# Fitting an antibody to a DUF4178 surface

How do you cover a surface where acidic side chains, arginines and aromatic rings lie close together? A buried charge needs a partner to replace the water it loses, while its nonpolar neighbour needs a snug, greasy cover. That is the problem our target, a DUF4178 domain-containing protein from Alteromonadales, poses for an antibody Fv.

Here is the target: MEELEINGVVPELSGRELKQLIVQEFWYEGVCEEEANVVYLNVGNTWYRLYFDCGIVFWRHDITDFENEHIIKFDETSYKFRDLGNELNIAGSQIISCETEAIENGSKVTFSLNGRSGIVFKCIGDDTSWET

And here is the starting antibody: VH: QVQLQQSDAELVKPGASVKISCKASGYKFKKNEMHWVKQKPEQGLEWIGYIDLVLGLTKYNEKFKGKATLTADKSSSTAYMQLNSLTSEDSAVYFCKMYPLNYWGQGTTLTVSS VL: DIVMTQSQKFMSTSLGNRVSVTCKASQNIGNQLAWFQQKPGQSPKTLIYSAKYRQSGVPDRFTGSGSGTDFTLTINNVQSEDLAEYFCQQSYDYPYTFGGGTKLEIK

Predicted structure:
């Protein structure tokens, strides 16, 4: 089993409402190279960033207002934002658990949601993705 | 290979402002953080804050809020730290540091004249 | 703020010996600790990240150990070029604080 490396304070999410879930995609020369470059979550009116880099799972809470146009107006040719909470009809769900695990050549973070499909974010090598 | 090149040493008067640069080369930015560190000989190392080079998101050590302002120019791969209302307590060597890649700049010496 | 304590400000040793530099965190920080080496007039150099992993290009005589609150940097077979100041830093929570440093000298 590979060793799990985490940077930042892992938030206490169990039992709380997932109000919004947005992913930032990374695009290079017209190709989406990372489907889950950065994950943004709103839980309890607090925004968190979750991302994978250099074999490390990062948790950050450095966003005060994600809906601020300055953040969203970033360069659209390389970075695209998707409201997965709305697209997958999981916004508003209660989080049962959020588990981080080492996997072969990477890491994954699994959100289990009450009464709905959960979502898994993973990084294998340099590739990031999500699945339901 | 990643290299961080900081701007030259500064000698300034109290009350002035200074802007220190840190240019990264040898790496394509995706989601790296540029951290800034203050070092005084007798007080050791202090973390000032970081800037996310993609979105410009910042996090500051509360001690440095109002003193330091972090910005970045993504097109030139350069991070900046502005220090305002300088006093002799701001005389130090300032380093930029890329995270998680763990590369350090060479340091910029700031001397605030008495 | 998380306080990082390096209780020994100075340490003396002889060439070829083993020396251990300690760092204590005021709360559990998991493995989110790095060790740096700084020689006079130079920028710090990263030796160890995530408590135990050597940065590329660092000799294997440098090893990191510990987790939670107690961490150790061990230098085996001390060489003359190892004479420096050593700092720990936590990256668990803001602000990312440093230890006070430990200067290594040869008797």
């Amino acid at each position: 089993m590979e060793e799990l490396e985490i940077n930042g304070v892992v938030p206490e999410l169990s039992g709380r409402e997932l109000k919004q879930l947005i992913v930032q995609e990374f695009w290079y020369e017209g190709v989406c190279e990372e489907e889950a470059n950065v994950v943004y979550l709103n839980v309890g009116n607090t925004w968190y960033r979750l991302y994978f880099d250099c074999g490390i799972v990062f948790w950050r809470h450095d966003i005060t207002d994600f809906e601020n146009e300055h953040i969203i107006k970033f360069d659209e040719t390389s970075y695209k934002f998707r409201d997965l909470g709305n697209e997958l009809n999981i916004a508003g769900s209660q989080i049962i658990s959020c588990e981080t695990e080492a996997i072969e050549n990477g890491s994954k973070v699994t959100f289990s949601l009450n009464g709905r499909s959960g979502i898994v974010f993973k990084c294998i090598g340099d590739d990031t993705s999500w699945e339901t | 290979q990643v290299q961080l090149q900081q701007s030259d040493a500064e000698l300034v008067k109290p009350g002035a402002s200074v802007k220190i640069s840190c240019k990264a080369s040898g790496y394509k930015f995706k989601k790296n953080e540029m951290h800034w560190v203050k070092q005084k000989p007798e007080q050791g190392l202090e973390w000032i804050g970081y800037i996310d080079l993609v979105l410009g998101l910042t996090k500051y050590n509360e001690k440095f809020k109002g003193k330091a302002t972090l910005t970045a120019d993504k097109s030139s791969s350069t991070a900046y730290m502005q220090l305002n209302s300088l006093t002799s307590e701001d005389s130090a060597v300032y380093f930029c540091k890329m995270y998680p890649l763990n590369y350090w700049g060479q340091g910029t010496t700031l001397t605030v004249s008495s | 703020d998380i306080v990082m304590t390096q209780s020994q400000k100075f340490m003396s040793t002889s060439l070829g010996n083993r020396v251990s530099v300690t760092c204590k965190a005021s709360q559990n920080i998991g493995n989110q600790l790095a060790w740096f080496q700084q020689k006079p007039g130079q920028s710090p150099k990263t030796l160890i990240y995530s408590a135990k992993y050597r940065q590329s290009g660092v000799p294997d005589r440098f090893t990191g150990s510990g987790s939670g609150t107690d961490f150790t940097l061990t230098i085996n077979n001390v060489q003359s070029e190892d004479l420096a100041e050593y700092f720990c830093q936590q990256s668990y929570d803001y602000p990312y604080t440093f230890g006070g440093g430990t200067k290594l000298e040869i008797k």

All structures and binding outcomes here are computed, not measured at the bench. The prefixes H: and L: mark the antibody's heavy and light chains, each numbered sequentially, and unprefixed residues belong to the target. Each trial makes one or two swaps in the best design so far, the current lead.

## Around Ile63 and Asn7

When H:L57R + L:Y96R is introduced into the starting design, predicted binding declines. Beforehand, H:Leu57 rests against Arg49, Ile63 and Ile71, while L:Tyr96 grazes Asn7 and Arg60. The variant cannot be placed reliably. Both new positive charges could end up near target arginines, so repulsion is plausible, but we cannot separate the two swaps. We keep the starting design.

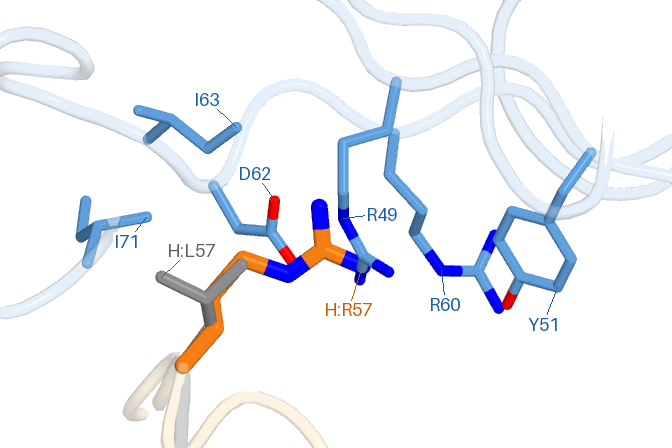
H:L57R is laid onto the earlier pose near Arg49, Arg60, Ile63 and Ile71, with the old side chain gray, the new one orange and target residues blue. Only one of the repeated predictions is pictured each time, with dashes for its possible hydrogen bonds; the discussion ignores those that don't recur across predictions.

All told, the L:Q32N variant is predicted to bind more strongly. In the first light-chain loop, L:Gln32 touches Asn7 and hydrogen-bonds to the Gly8 backbone. Asparagine keeps both contacts and adds a hydrogen bond to Asn7, suggesting that the shorter side chain positions its amide better. Elsewhere, L:Tyr53 gains a hydrogen bond to Glu5, and L:Tyr92 meets Gly8. This becomes the current lead.

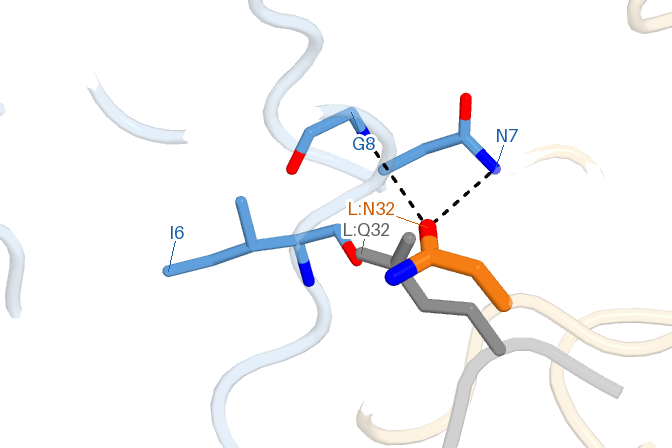
L:Q32N is shown beside Ile6, Asn7 and Gly8.

Next we assess H:L57A + L:D93F; in the prediction, it falls far short of the current lead. H:Leu57 lies against Ile63 and Phe66 in the lead, and L:Asp93 against Val9. Alanine would give up nonpolar surface, and phenylalanine might crowd Val9, but without a dependable structure for the variant these remain guesses. Neither swap is kept.

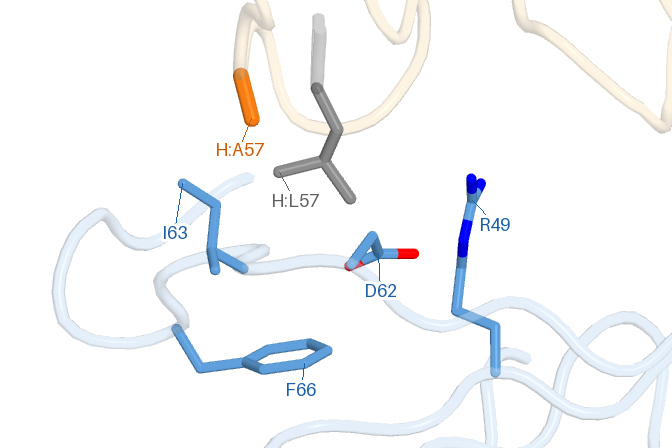
H:L57A is shown with Arg49, Asp62, Ile63 and Phe66.

## The glutamates

With H:K30L in the current lead, modelled binding drops sharply. H:Lys30, in the first heavy-chain loop, leans on Phe26 and forms a salt bridge with Glu34. Leucine still meets Phe26, and its backbone hydrogen-bonds to Tyr79, but the salt bridge is gone. Nonpolar contact apparently cannot replace that charge pair, so the lysine stays.

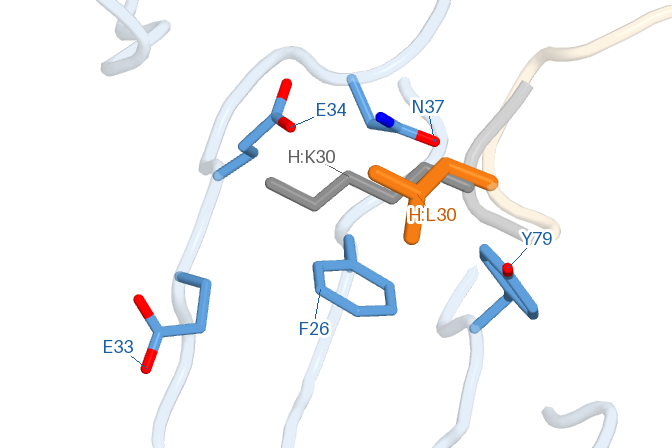
H:K30L is shown among Phe26, Glu34, Asn37 and Tyr79.

Taken together, L:K52E + L:Y96N gives far weaker predicted binding. In the lead, L:Lys52 pairs with Glu3 and Glu5, while L:Tyr96 only brushes Arg60. A glutamate facing those acids would probably be repelled. However, the variant's placement is uncertain, and losing the tyrosine ring may also matter. We discard both swaps.

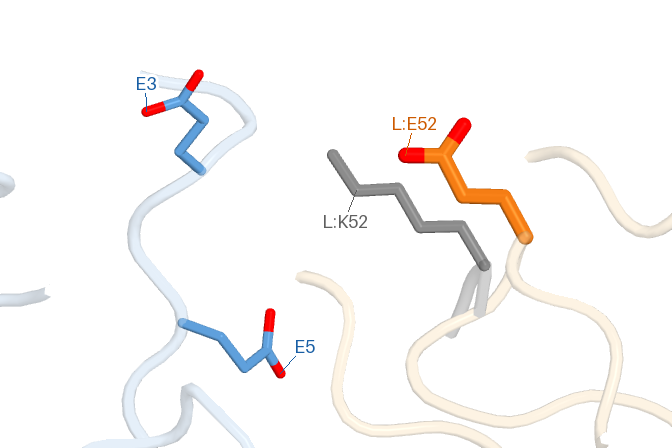
L:K52E is shown with Glu3 and Glu5.

Now we assess L:Y53R; its computed binding is about level with the current lead's. L:Tyr53, in the second light-chain loop, lies against Glu5 and hydrogen-bonds to it. Arginine keeps the contact and makes a salt bridge instead. This looks like an even trade between polar partners, and the lead keeps its tyrosine.

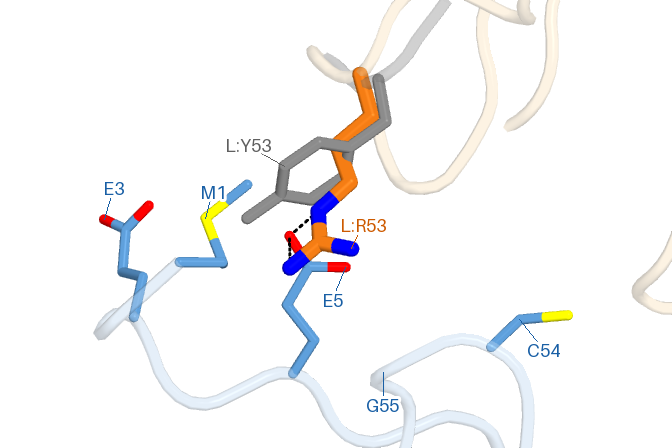
L:Y53R is shown near Met1, Glu3, Glu5 and Cys54.

## Around Phe58 and Phe66

When H:Y99L enters the current lead, predicted binding weakens. From the third heavy-chain loop, H:Tyr99 contacts Phe58 and hydrogen-bonds to Asn7. Leucine does neither and merely skims Arg60. L:Asn32 also loses Asn7, and L:Tyr92 loses Gly8, although L:Tyr53 gains a hydrogen bond to Glu3. The tyrosine, which we retain, may help organize the light chain's contacts too.

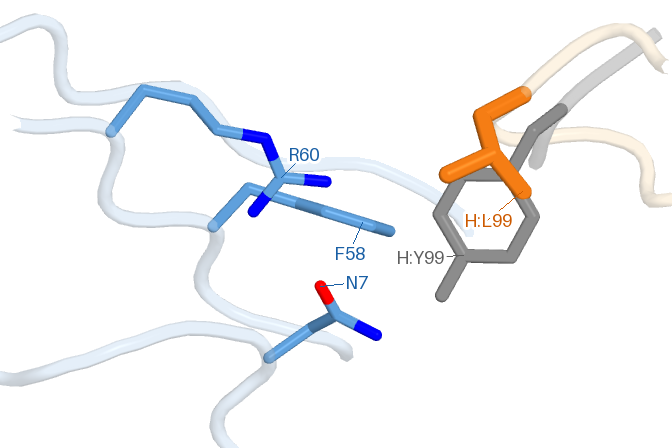
H:Y99L is shown with Asn7, Phe58 and Arg60.

Overall, the H:L55Y + L:Y92T variant is expected to bind much more weakly. In the lead, H:Leu55 nestles among Tyr40, Phe66 and Phe81. L:Tyr92 covers Gly8 and Val9, with a backbone-to-backbone hydrogen bond to the latter. Tyrosine might overfill the first site, and threonine might leave the second uncovered, but no trustworthy arrangement emerges to tell us. The lead stands.

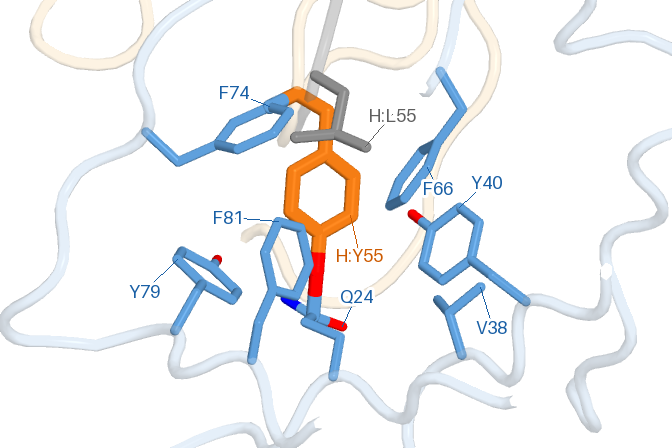
H:L55Y is shown amid Tyr40, Phe66, Tyr79 and Phe81.

We assess H:F29I + H:L57F; this binder is predicted to outperform the current lead by a wide margin. H:Ile29 preserves the backbone hydrogen bond that H:Phe29 makes to Tyr79. In the second heavy-chain loop, H:Leu57 touches Ile63 and Phe66, whereas H:Phe57 meets Arg49, Asp62 and Ile63. Meanwhile, H:Asp52 loses its salt bridge to Arg49.

An aromatic face can pair well with arginine, which may explain the gain, but the isoleucine could also help by reshaping its loop. Both swaps go forward, with the credit unresolved.

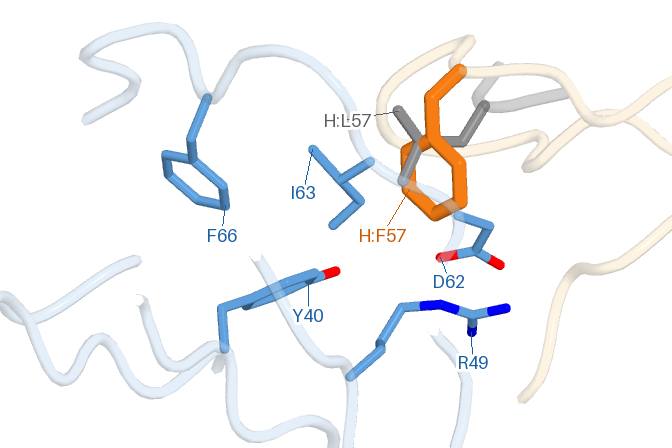
H:L57F is shown with Arg49, Asp62, Ile63 and Phe66.

## From Glu5 to Val9

Once L:S50T + L:S91T is introduced, computed binding declines. L:Ser50 has only glancing contact with Glu5 and Ile56, and threonine settles more fully against Glu5. L:Thr91 hydrogen-bonds to Asn7, just as the serine does. These contacts do not explain the loss, and we keep both serines.

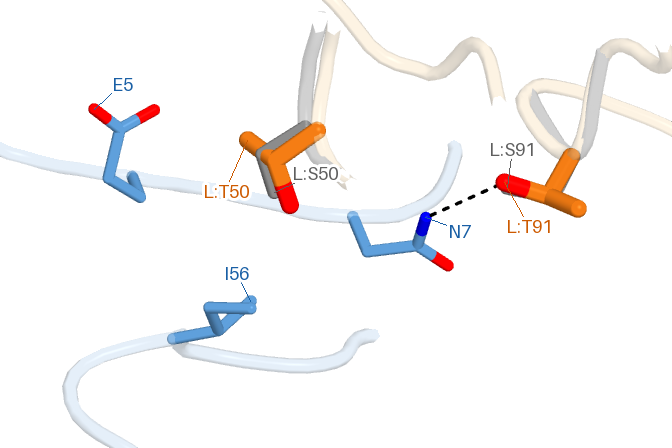
L:S50T + L:S91T is shown beside Glu5, Asn7 and Ile56.

On its own, the L:S91T variant is predicted to bind more weakly than the current lead. The hydrogen bond to Asn7 survives, and the threonine's backbone even adds another. Perhaps the extra methyl group fits awkwardly in the third light-chain loop. An added hydrogen bond clearly guarantees nothing, and the serine stays.

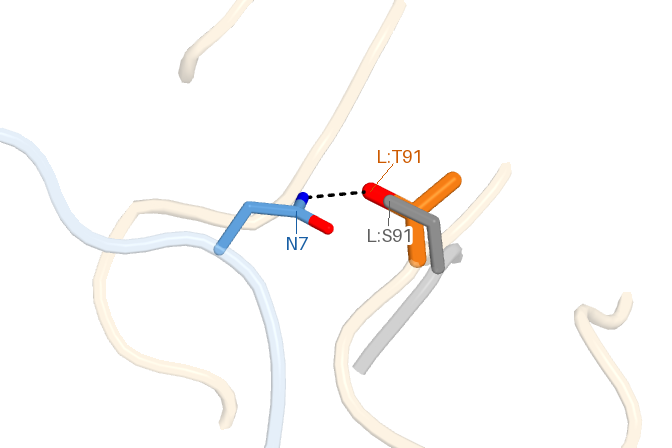
L:S91T is shown next to Asn7.

We then assess L:Y92W; in the model, it badly underperforms the current lead. Where tyrosine sits against Gly8 and Val9, tryptophan hardly engages them. L:Asp93 loses Val9, and H:Phe57 and H:Lys59 lose Asp62, although L:Tyr94 gains a hydrogen bond to that aspartate. The larger ring seems to shift how both chains sit, and we leave it out.

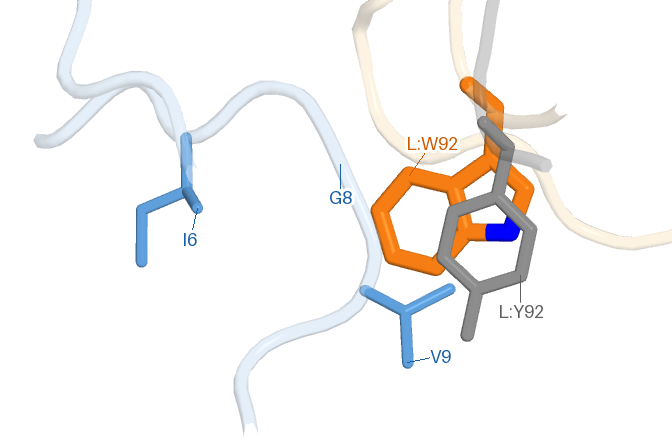
L:Y92W is shown with Ile6, Gly8 and Val9.

## Around Tyr79 and Arg60

When H:V54I goes into the current lead, predicted binding falls. Valine and isoleucine both contact Tyr79, so the visible differences lie elsewhere. H:Asp52 regains its salt bridge to Arg49, but H:Lys28 loses one to Glu33, H:Leu55 leaves Phe66, and H:Phe57 leaves Asp62. The extra bulk may nudge the loop out of position. Valine remains.

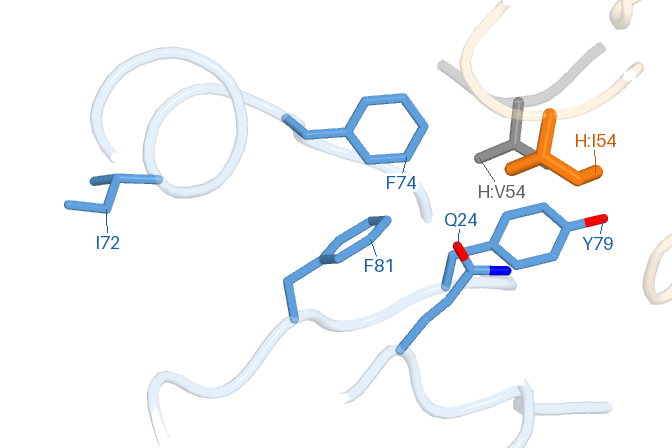
H:V54I is shown among Ile72, Phe74, Tyr79 and Phe81.

All told, the L:D93S + L:Y96F variant is expected to bind more strongly. L:Ser93 gives up the aspartate's contact with Val9 and finds no steady partner. L:Phe96 rests against Arg60, to which the tyrosine hydrogen-bonds in the lead.

The heavy chain adjusts too: H:Asn32 meets Tyr79, H:Val54 meets Ile72, and H:Tyr50 hydrogen-bonds to Arg49. In exchange, H:Lys31 loses Tyr51 and its Glu34 salt bridge, and H:Phe57 loses Asp62. The ring against arginine may help, as may shedding a negative charge near an acidic target. Neither swap is isolated, and both are kept.

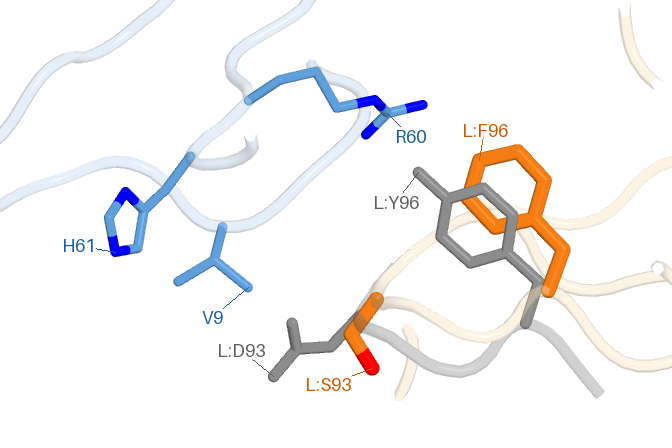
L:D93S + L:Y96F is shown with Val9, Arg60 and His61.

## The whole interface

The best design carries H:F29I + H:L57F + L:Q32N + L:D93S + L:Y96F and is predicted to bind far better than the start, with a confidently modelled interface.

Its sequence is: VH: QVQLQQSDAELVKPGASVKISCKASGYKIKKNEMHWVKQKPEQGLEWIGYIDLVLGFTKYNEKFKGKATLTADKSSSTAYMQLNSLTSEDSAVYFCKMYPLNYWGQGTTLTVSS VL: DIVMTQSQKFMSTSLGNRVSVTCKASQNIGNNLAWFQQKPGQSPKTLIYSAKYRQSGVPDRFTGSGSGTDFTLTINNVQSEDLAEYFCQQSYSYPFTFGGGTKLEIK

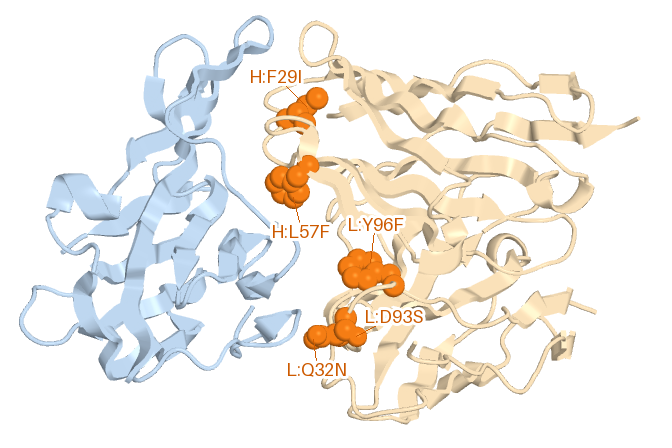
The final complex shows the target in pale blue and the binder in pale orange, with changed side chains as orange spheres.

So what does this target want? At its glutamates, the predictions favor complementary partners: H:Lys30 for Glu34, probably L:Lys52 for Glu3, and either tyrosine or arginine at L:53 for Glu5. Around Asn7 they favor compact polar residues, L:Asn32 and L:Ser91.

They also favor aromatic rings, with H:Tyr99 on Phe58 and L:Tyr92 over Gly8 and Val9. H:Phe57 and L:Phe96 appear to suit Arg49 and Arg60, though that evidence comes from paired swaps. Modest aliphatic side chains, H:Val54 and H:Leu55, serve the aromatic patch around Phe81.

The predictions argue against removing the charge at H:30 and, less certainly, against setting like charges face to face. They also discourage extra bulk at H:54, L:91 and L:92, where even conservative enlargements weaken modelled binding.